Nanobody substitutions against a Methanobacteriaceae ABM domain-containing protein

The binder covers a surface where the edge of a sheet runs beside a helical stretch, offering exposed backbone, acidic side chains and a hydrophobic patch. The target is an ABM domain-containing protein from Methanobacteriaceae, and the binder is a 124-residue nanobody. All structures and binding outcomes here are computed, and none has been measured.

Target sequence: MIIVNATITAKPGKRDELISKSQDLIKATRLEPGCISYNLYASTEDEDALVMIEQWENKEVLDTHMQTEHFKAFGVAIGDILAEELGIDLYSAEKV

Starting nanobody: DVQLVESGGGLVQPGGSLRLSCAYSGSISYFYPIDWYRQAPGKERELVAGIRRKYFDQADSTNYADSVKGRFTISRDSAKNTVYLQMNSLKPEDTAVYYCNARRRSGFKKYDYWGQGTQVTVSS

Predicted complex (target, then binder):
């Protein structure tokens, strides 16, 4: 199982716009073969900080996800409202 | 737990070439920068070149200091966990200790990792 933590820093005042623009990505991604879970969370302490927490069956399905039209469209849609590039942490994990 | 080890430095004549290697251990995301810096005696450490993979483009991006553009090339061999700096047309002003740097994130925490450096001396 692959776990992805994608940390997102929105420009000041852009958090709600980022959340709104992520809805189509989330819906389409959850339908992808090998997507176990795909959820966006907002920080309770930093109004500009969010994380996408993702679970994928393997690295191959994650690589396929990053080539989809809904993934690329999201990158285009949010490019102007990010304060910095995403922080991407990948883990090989097994449920205990 | 990330370690960086530079190698390939030495003494070279003006106009010569060297290839520096930065071998890294531990998990380093391609989406974080791996950079070469240099520090000449009595000067501040300066960025020379950097490499990263942009997340939404899935393509490698490189950047260079103006003083080395067209002479230096940064590249990555992911199978060997190594980043290279090919230095061509070397000049006396390229004399410095060269450092490899990796900027890693874990969540919103940011970490810098530095190698010990490798000496490059360009001397006529």
């Amino acid at each position: 199982m692959i776990i992805v933590n994608a940390t997102i820093t929105a420009k000041p005042g852009k958090r709600d716009e980022l959340i709104s623009k992520s809805q189509d990505l989330i819906k389409a991604t959850r339908l992808e073969p090998g997507c176990i879970s795909y959820n966006l969370y907002a920080s309770t302490e930093d109004e500009d900080a969010l994380v996408m927490i993702e679970q994928w069956e393997n690295k191959e399905v994650l690589d396929t996800h990053m080539q989809t039209e809904h993934f690329k469209a999201f990158g285009v849609a949010i490019g102007d409202i990010l304060a910095e590039e995403l922080g991407i942490d990948l883990y090989s994990a097994e449920k205990v | 737990d990330v370690q960086l080890v530079e190698s390939g430095g030495g003494l070279v004549q003006p106009g010569g070439s060297l290839r520096l290697s930065c071998a890294y251990s531990g998990s380093i995301s391609y989406f974080y920068p791996i950079d070469w810096y240099r520090q000449a005696p009595g000067k501040e450490r300066e960025l020379v070149a950097g490499i990263r993979r942009k997340y939404f483009d899935q393509a490698d991006s490189t950047n260079y200091a103006d003083s080395v553009k067209g002479r230096f090339t940064i590249s990555r061999d992911s199978a060997k966990n190594t980043v290279y700096l090919q230095m061509n047309s070397l000049k006396p002003e390229d004399t410095a200790v060269y450092y490899c740097n990796a900027r890693r994130r874990s969540g919103f925490k940011k970490y810098d990792y530095w190698g010990q450096g490798t000496q490059v001396t360009v001397s006529s």

Numbering is sequential along each chain and follows no antibody scheme. At the start, the binder's CDR1 places F31 and Y32 against target residues 87 to 89. In CDR2, Y55 and F56 cover the hydrophobic patch and R52 pairs with target E85, while CDR3 reaches target T7, A49 and E84. Each candidate is made from the best design so far, called the template, and compared with it. Substitutions always refer to the binder.

With S29→Y + Y32→M + Y55→H + S106→Q, the binder is predicted to bind less tightly. The pose shifts: H55 leaves target M66, F71 and I88 for the area around G75, and binder F56 loses target F74, G75 and I78. Y29 gains a hydrogen bond to the target's I88 backbone, but M32 has no steady contact. The disturbed CDR2 packing may outweigh that gain.

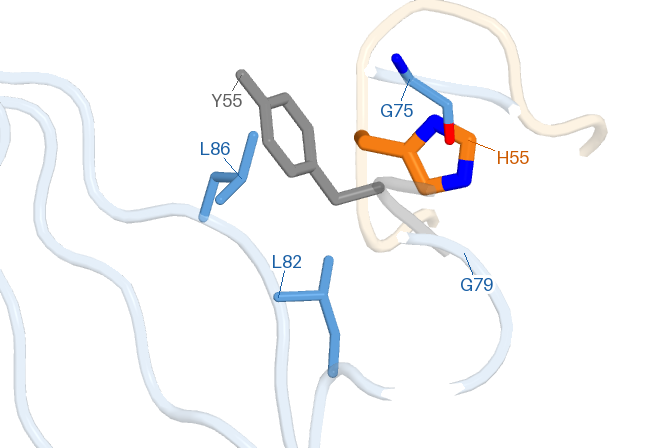
Y55→H near target G75, G79, L82 and L86, with the old binder laid onto the new pose; in all close-ups the old side chain is gray, the new one orange and the target's residues blue. Each close-up shows one of several predicted models, with close polar atoms joined by dashes; only those that persist from model to model count as bonds in the text.

For Y55→V + F56→Y, predicted binding deteriorates, and no reliable pose emerges. In the template, Y55 rests on target M66, F71, L86 and I88, and F56 on F71, F74, G75, I78 and L86. Valine probably fills too little of this patch, while tyrosine brings a hydroxyl into nonpolar surroundings.

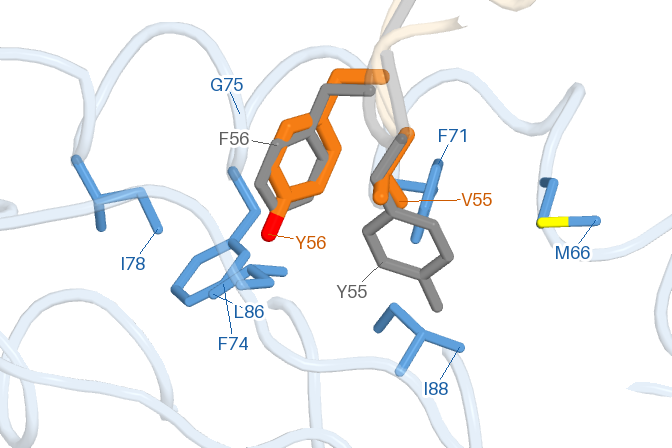
Y55→V and F56→Y with target M66, F71, F74, I78, L86 and I88.

With F31→K + Q58→I + F108→Y in place, the binder is expected to fall far short of the template. The original residues touch target I88, M66 and the T7/A49 pair respectively. The model cannot place the variant confidently, so the cause is open, though lysine seems a poor substitute for a ring against isoleucine.

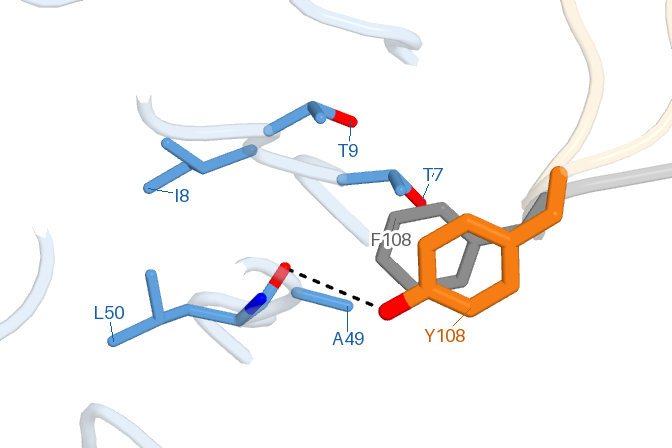
F108→Y with target T7, T9, A49 and L50.

The R52→N + F56→W variant binds less tightly than the template in the prediction. Neutral N52 loses the salt bridge to target E85, although binder K54 forms one instead. W56 keeps most of the hydrophobic contacts but loses target F74, suggesting that the larger ring fits less well.

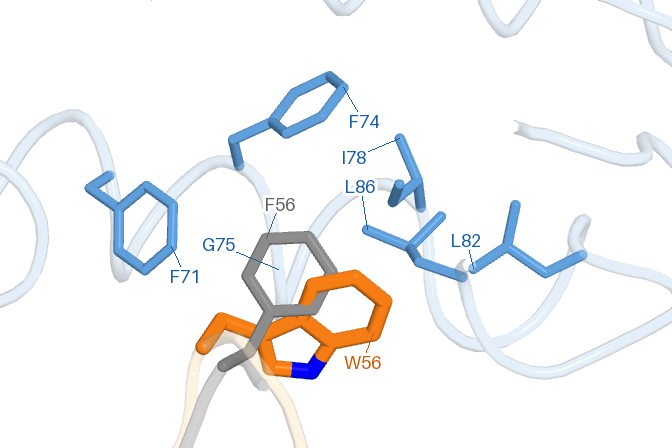
F56→W with target F71, F74, G75, I78 and L86.

With Y55→K + S106→T, the modelled binding is much weaker, and the pose is unresolved. Binder S106 only grazes target D89 and Y91 in the template, so the likelier problem is a charged lysine replacing the ring that lies on target M66, F71, L86 and I88.

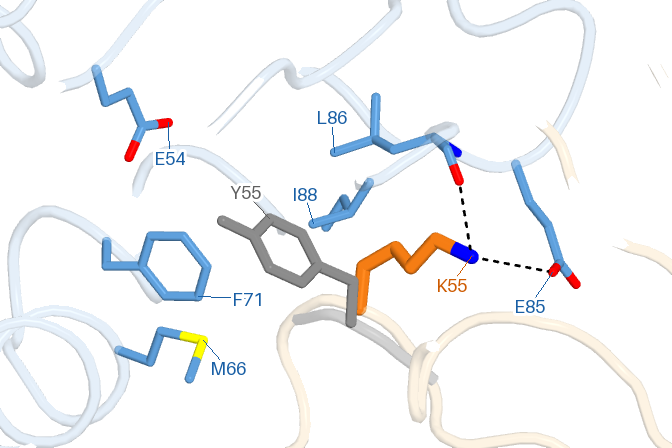
Y55→K with target E54, M66, F71, L86 and I88.

For S29→N + G107→D, predicted binding improves, and this candidate becomes the template. Where serine hardly reaches the target, N29 hydrogen-bonds to the I88 backbone and packs against L90, a natural use of an amide at a strand edge. D107 gives up glycine's backbone hydrogen bonds to target T7 and D89, so its own contacts do not explain the gain. Binder K54 also pairs with target E85, and binder Q58 moves from M66 to a hydrogen bond with Q67.

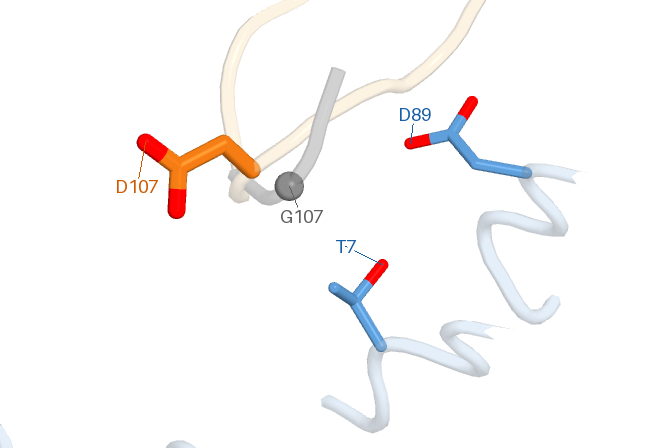
G107→D with target T7 and D89.

With N29→I + Q58→Y in place, the binder is predicted to underperform the new template. The isoleucine side chain cannot hydrogen-bond, and the contacts with target I88 and L90 disappear, as does the bond from binder Y32 to target D89. Y58 trades target Q67 for K72, which apparently does not compensate.

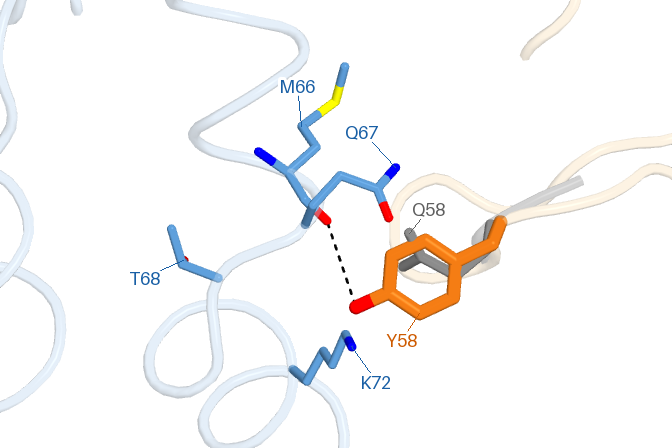
Q58→Y with target M66, Q67 and K72.

The N29→G + Y32→R + F108→R variant is computed to bind far less tightly, with no dependable pose. It removes the CDR1 side chains that hydrogen-bond to target I88 and D89, along with the ring on T7 and A49. Losing support in both loops at once may be the cause.

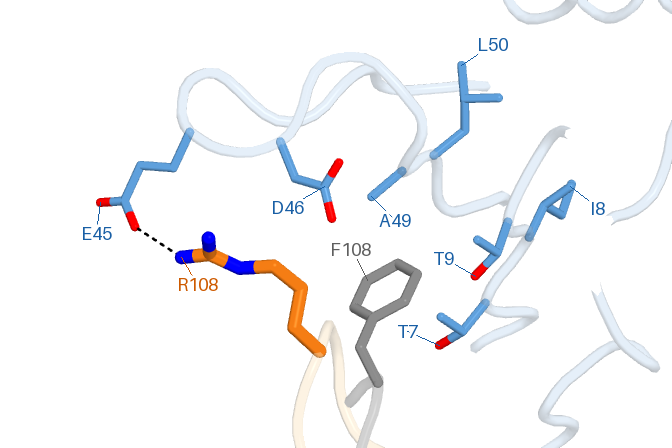
F108→R with target T7, E45, D46, A49 and L50.

With Y30→L + F31→Q + K54→N + F56→L, predicted binding is much weaker, and the binder finds no convincing placement. The substitutions remove the F31 ring from target M66 and I88, the K54 charge from E85, and the F56 ring from the hydrophobic patch. Their effects cannot be separated.

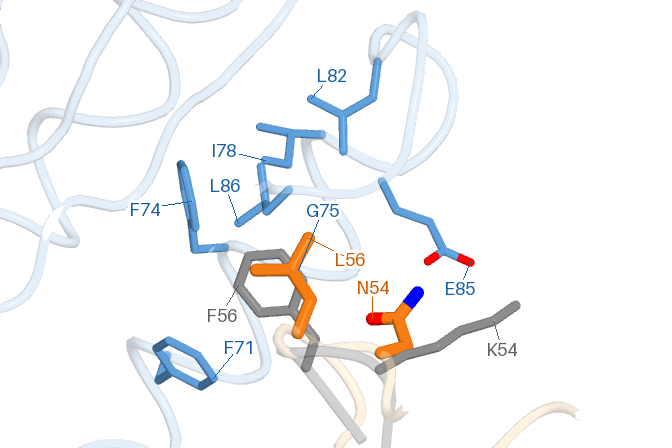
F56→L and K54→N with target F71, F74, I78, E85 and L86.

For F31→V + Y32→L + F56→M + D107→R, computed binding deteriorates sharply, again without a trustworthy pose. Aromatic residues facing target M66, I88 and the patch around F71 become smaller or more flexible. Hydrophobic character alone may not replace their shape, although the charge reversal at binder position 107 clouds that reading.

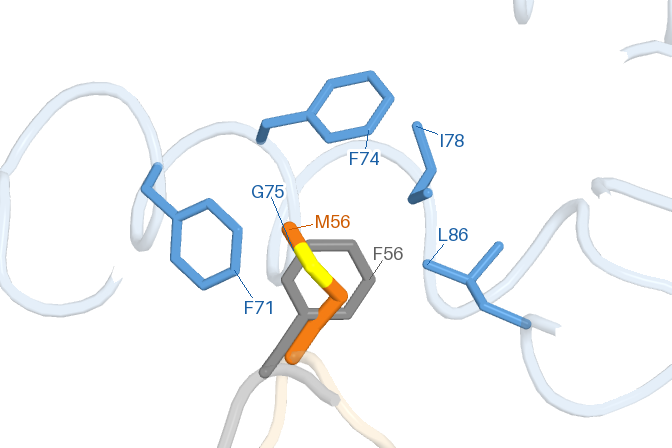
F56→M with target F71, F74, G75, I78 and L86.

With Y32→F + K54→L + D107→Y in place, the binder is predicted to match the template, which is retained. F32 loses the hydrogen bonds to target I88 and D89, and L54 the salt bridge to E85. The pose shifts, with Y107 reaching target S43, D46 and A49 as binder F108 lets go of T7 and A49. The lost contacts seem dispensable or offset by the new ones.

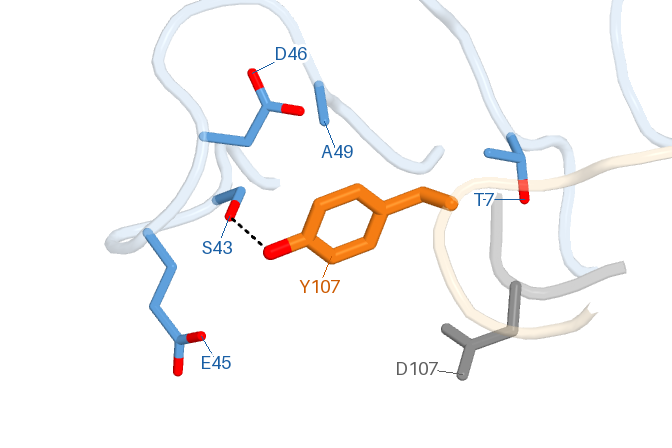
D107→Y with target T7, S43, D46 and A49.

The Y32→L + F56→L + R104→S + D107→E variant is expected to bind far less tightly. L56 touches the same target residues as phenylalanine, though perhaps less fully. L32 and S104 lose steady contact, and the salt bridges from binder R104 to target D89 and from binder K110 to target E84 both go. Weaker pairing with this acidic edge is a plausible contributor.

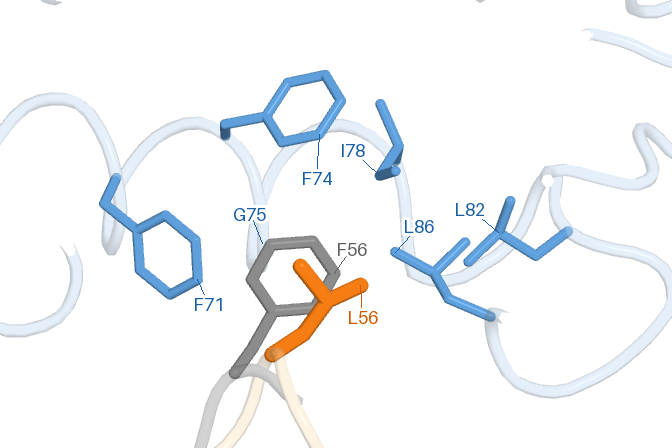
F56→L with target F71, F74, G75, I78 and L86.

With Y32→F + R105→K, predicted binding is about as tight as before, and the template stays. F32 again lacks the tyrosine's hydrogen bonds. K105 keeps the salt bridge to target E84, adds hydrogen bonds to T9 and the E85 backbone, and packs against G87. These gains may balance the losses, which include the pairing of binder K54 with target E85.

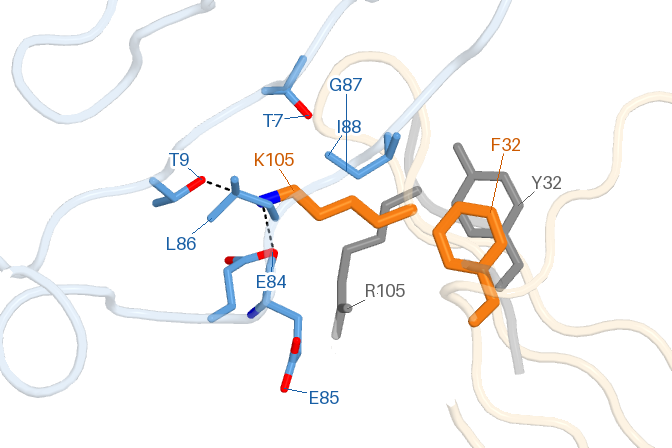
R105→K and Y32→F with target T9, E84, E85, G87 and I88.

For N29→D + D107→N, predicted binding is essentially unchanged, and neither substitution is kept. D29 still touches target L90 but, lacking an amide donor, loses the bond to the I88 backbone. Binder Y32 loses its hydrogen bonds too, and N107 only brushes the target. The contacts do not explain why these losses cost so little.

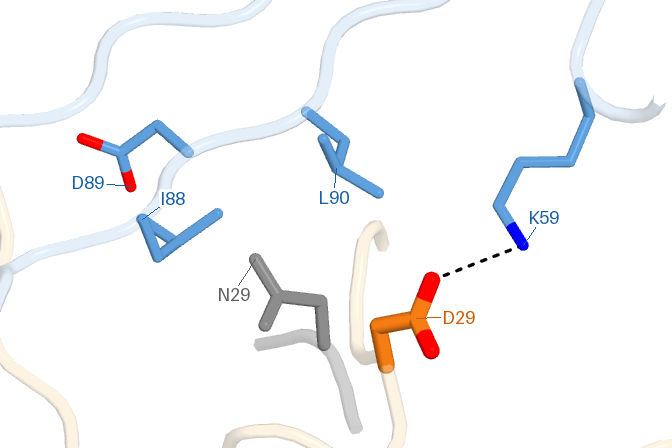
N29→D with target K59, I88, D89 and L90.

With Y32→H + Y55→N in place, the binder is expected to underperform the template. H32 keeps the bond to the target's I88 backbone but not to D89. N55 hydrogen-bonds to the target's L86 backbone yet gives up M66, F71 and I88, and binder K54 loses E85. A small polar side chain seems unable to replace the ring's broad coverage.

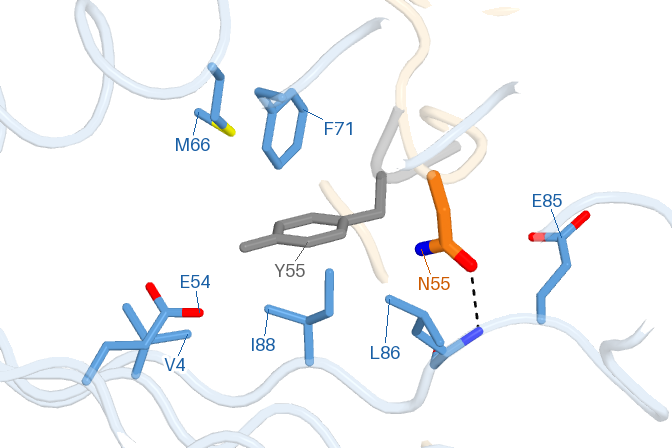
Y55→N with target M66, F71, L86 and I88.

The Y30→R + Q58→N + F108→E variant is modelled as binding about as tightly as the template, and is not carried forward. R30 pairs with target D63 but sits near the like charge of K59, and N58 loses the bond to Q67. E108 leaves target T7 and A49, while binder R104 gains contacts with T7, G87 and D89. The ring at 108 therefore looks replaceable in this setting.

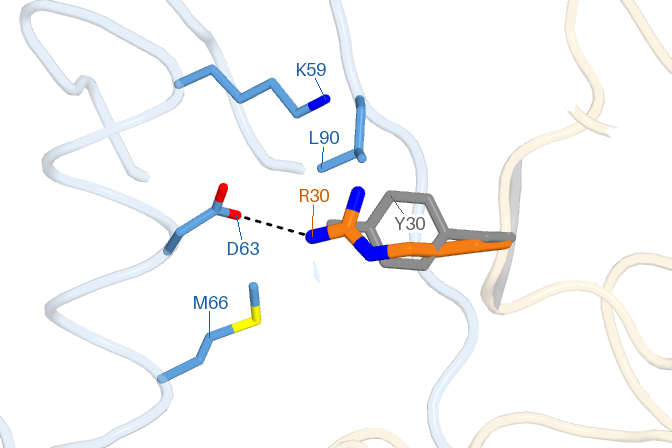
Y30→R with target K59, D63, M66 and L90.

With R52→G + Q58→K + S106→Y + F108→V, the binder is predicted to bind much less tightly and has no credible pose. Glycine removes the charge that pairs with target E85, and a bulky tyrosine replaces the serine that hydrogen-bonds to D89. The template's contacts with target Q67, T7 and A49 are also at stake, so no single cause stands out.

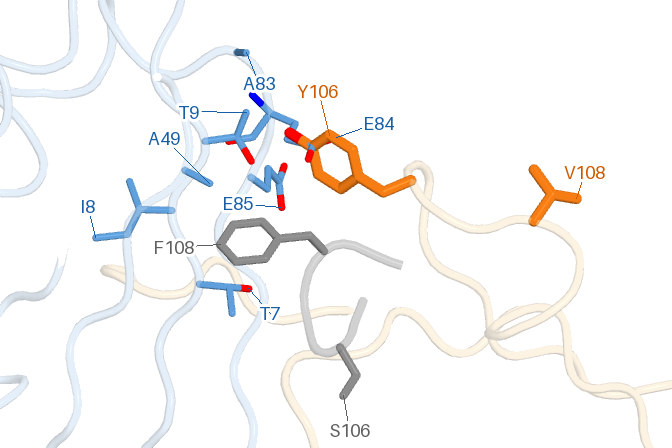
S106→Y and F108→V with target T7, A49, E84 and E85, the variant laid onto the earlier design's pose.

For F31→Y + Y32→N + R52→K + R105→K, predicted binding improves, making this candidate the template. Y31 keeps a ring on target I88 though it leaves M66, and N32 gives up the tyrosine's hydrogen bonds. K52 and K105 retain the salt bridges to target E85 and E84 and also pack against those residues, with K105 reaching T7, T9 and G87 as well. The lysines may fit this edge more closely, but R105→K earlier accompanied a tie, and no substitution can be credited alone.

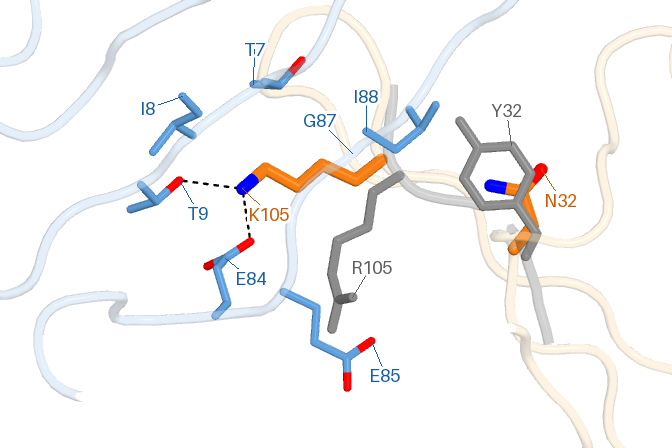
R105→K and Y32→N with target T7, T9, E84, G87 and I88.

With Y30→I + D57→T + D112→E in place, the binder is predicted to outbind the template and replaces it. I30 loses the tyrosine's hydrogen bond to target K59, and binder positions 57 and 112 have no steady target contact before or after. The contacts do not account for the improvement.

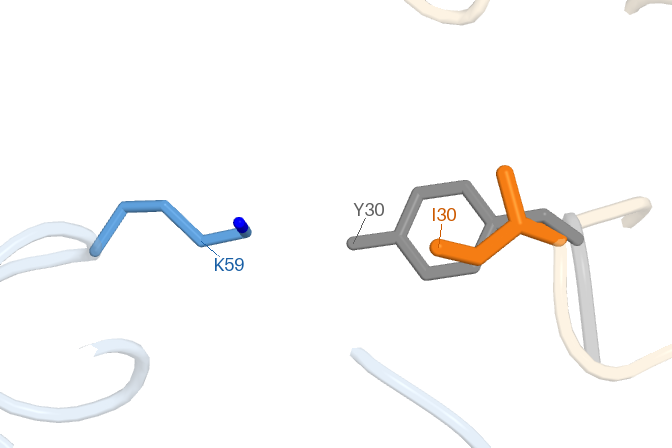
Y30→I with target K59.

This last candidate is the best overall, carrying S29→N + Y30→I + F31→Y + Y32→N + R52→K + D57→T + R105→K + G107→D + D112→E. Its predicted binding is far better than that of the starting design, although confidence in the modelled interface is only moderate.

Final nanobody: DVQLVESGGGLVQPGGSLRLSCAYSGSINIYNPIDWYRQAPGKERELVAGIKRKYFTQADSTNYADSVKGRFTISRDSAKNTVYLQMNSLKPEDTAVYYCNARRKSDFKKYEYWGQGTQVTVSS

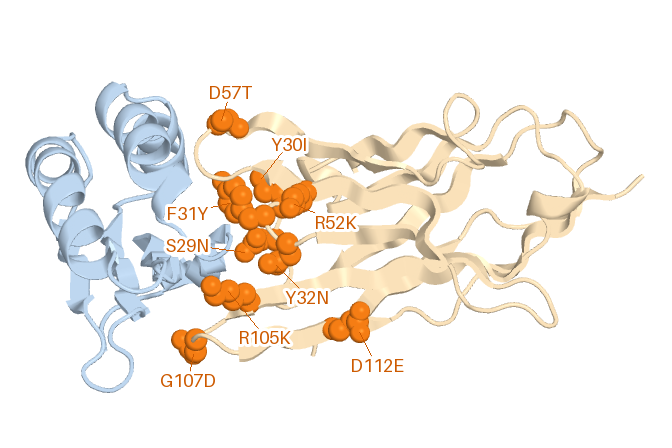
The final complex, with the target pale blue, the binder pale orange and the side chains that differ from the start as orange spheres.

The predictions favor keeping binder Y55 and F56 on the patch formed by target M66, F71, F74, G75, I78, L86 and I88. Every candidate that changes either fares worse, although always with other substitutions present. They also favor positive side chains at binder positions 52, 104, 105 and 110, facing target E85, D89 and E84, with lysine at 52 and 105 in the best design. Along the strand edge, they favor an aromatic ring at binder 31 against target I88, an asparagine at 29 to reach its backbone, and a serine at 106 beside D89.

Binder positions 32, 54, 107 and 108 appear more forgiving, depending on what changes with them, and D107 remains despite lying near the like charge of target D89. The changes the predictions argue against are shrinking, enlarging or adding polarity to the rings at 55 and 56, removing the ring at 31, and neutralizing the binder's charges at 52 or 104.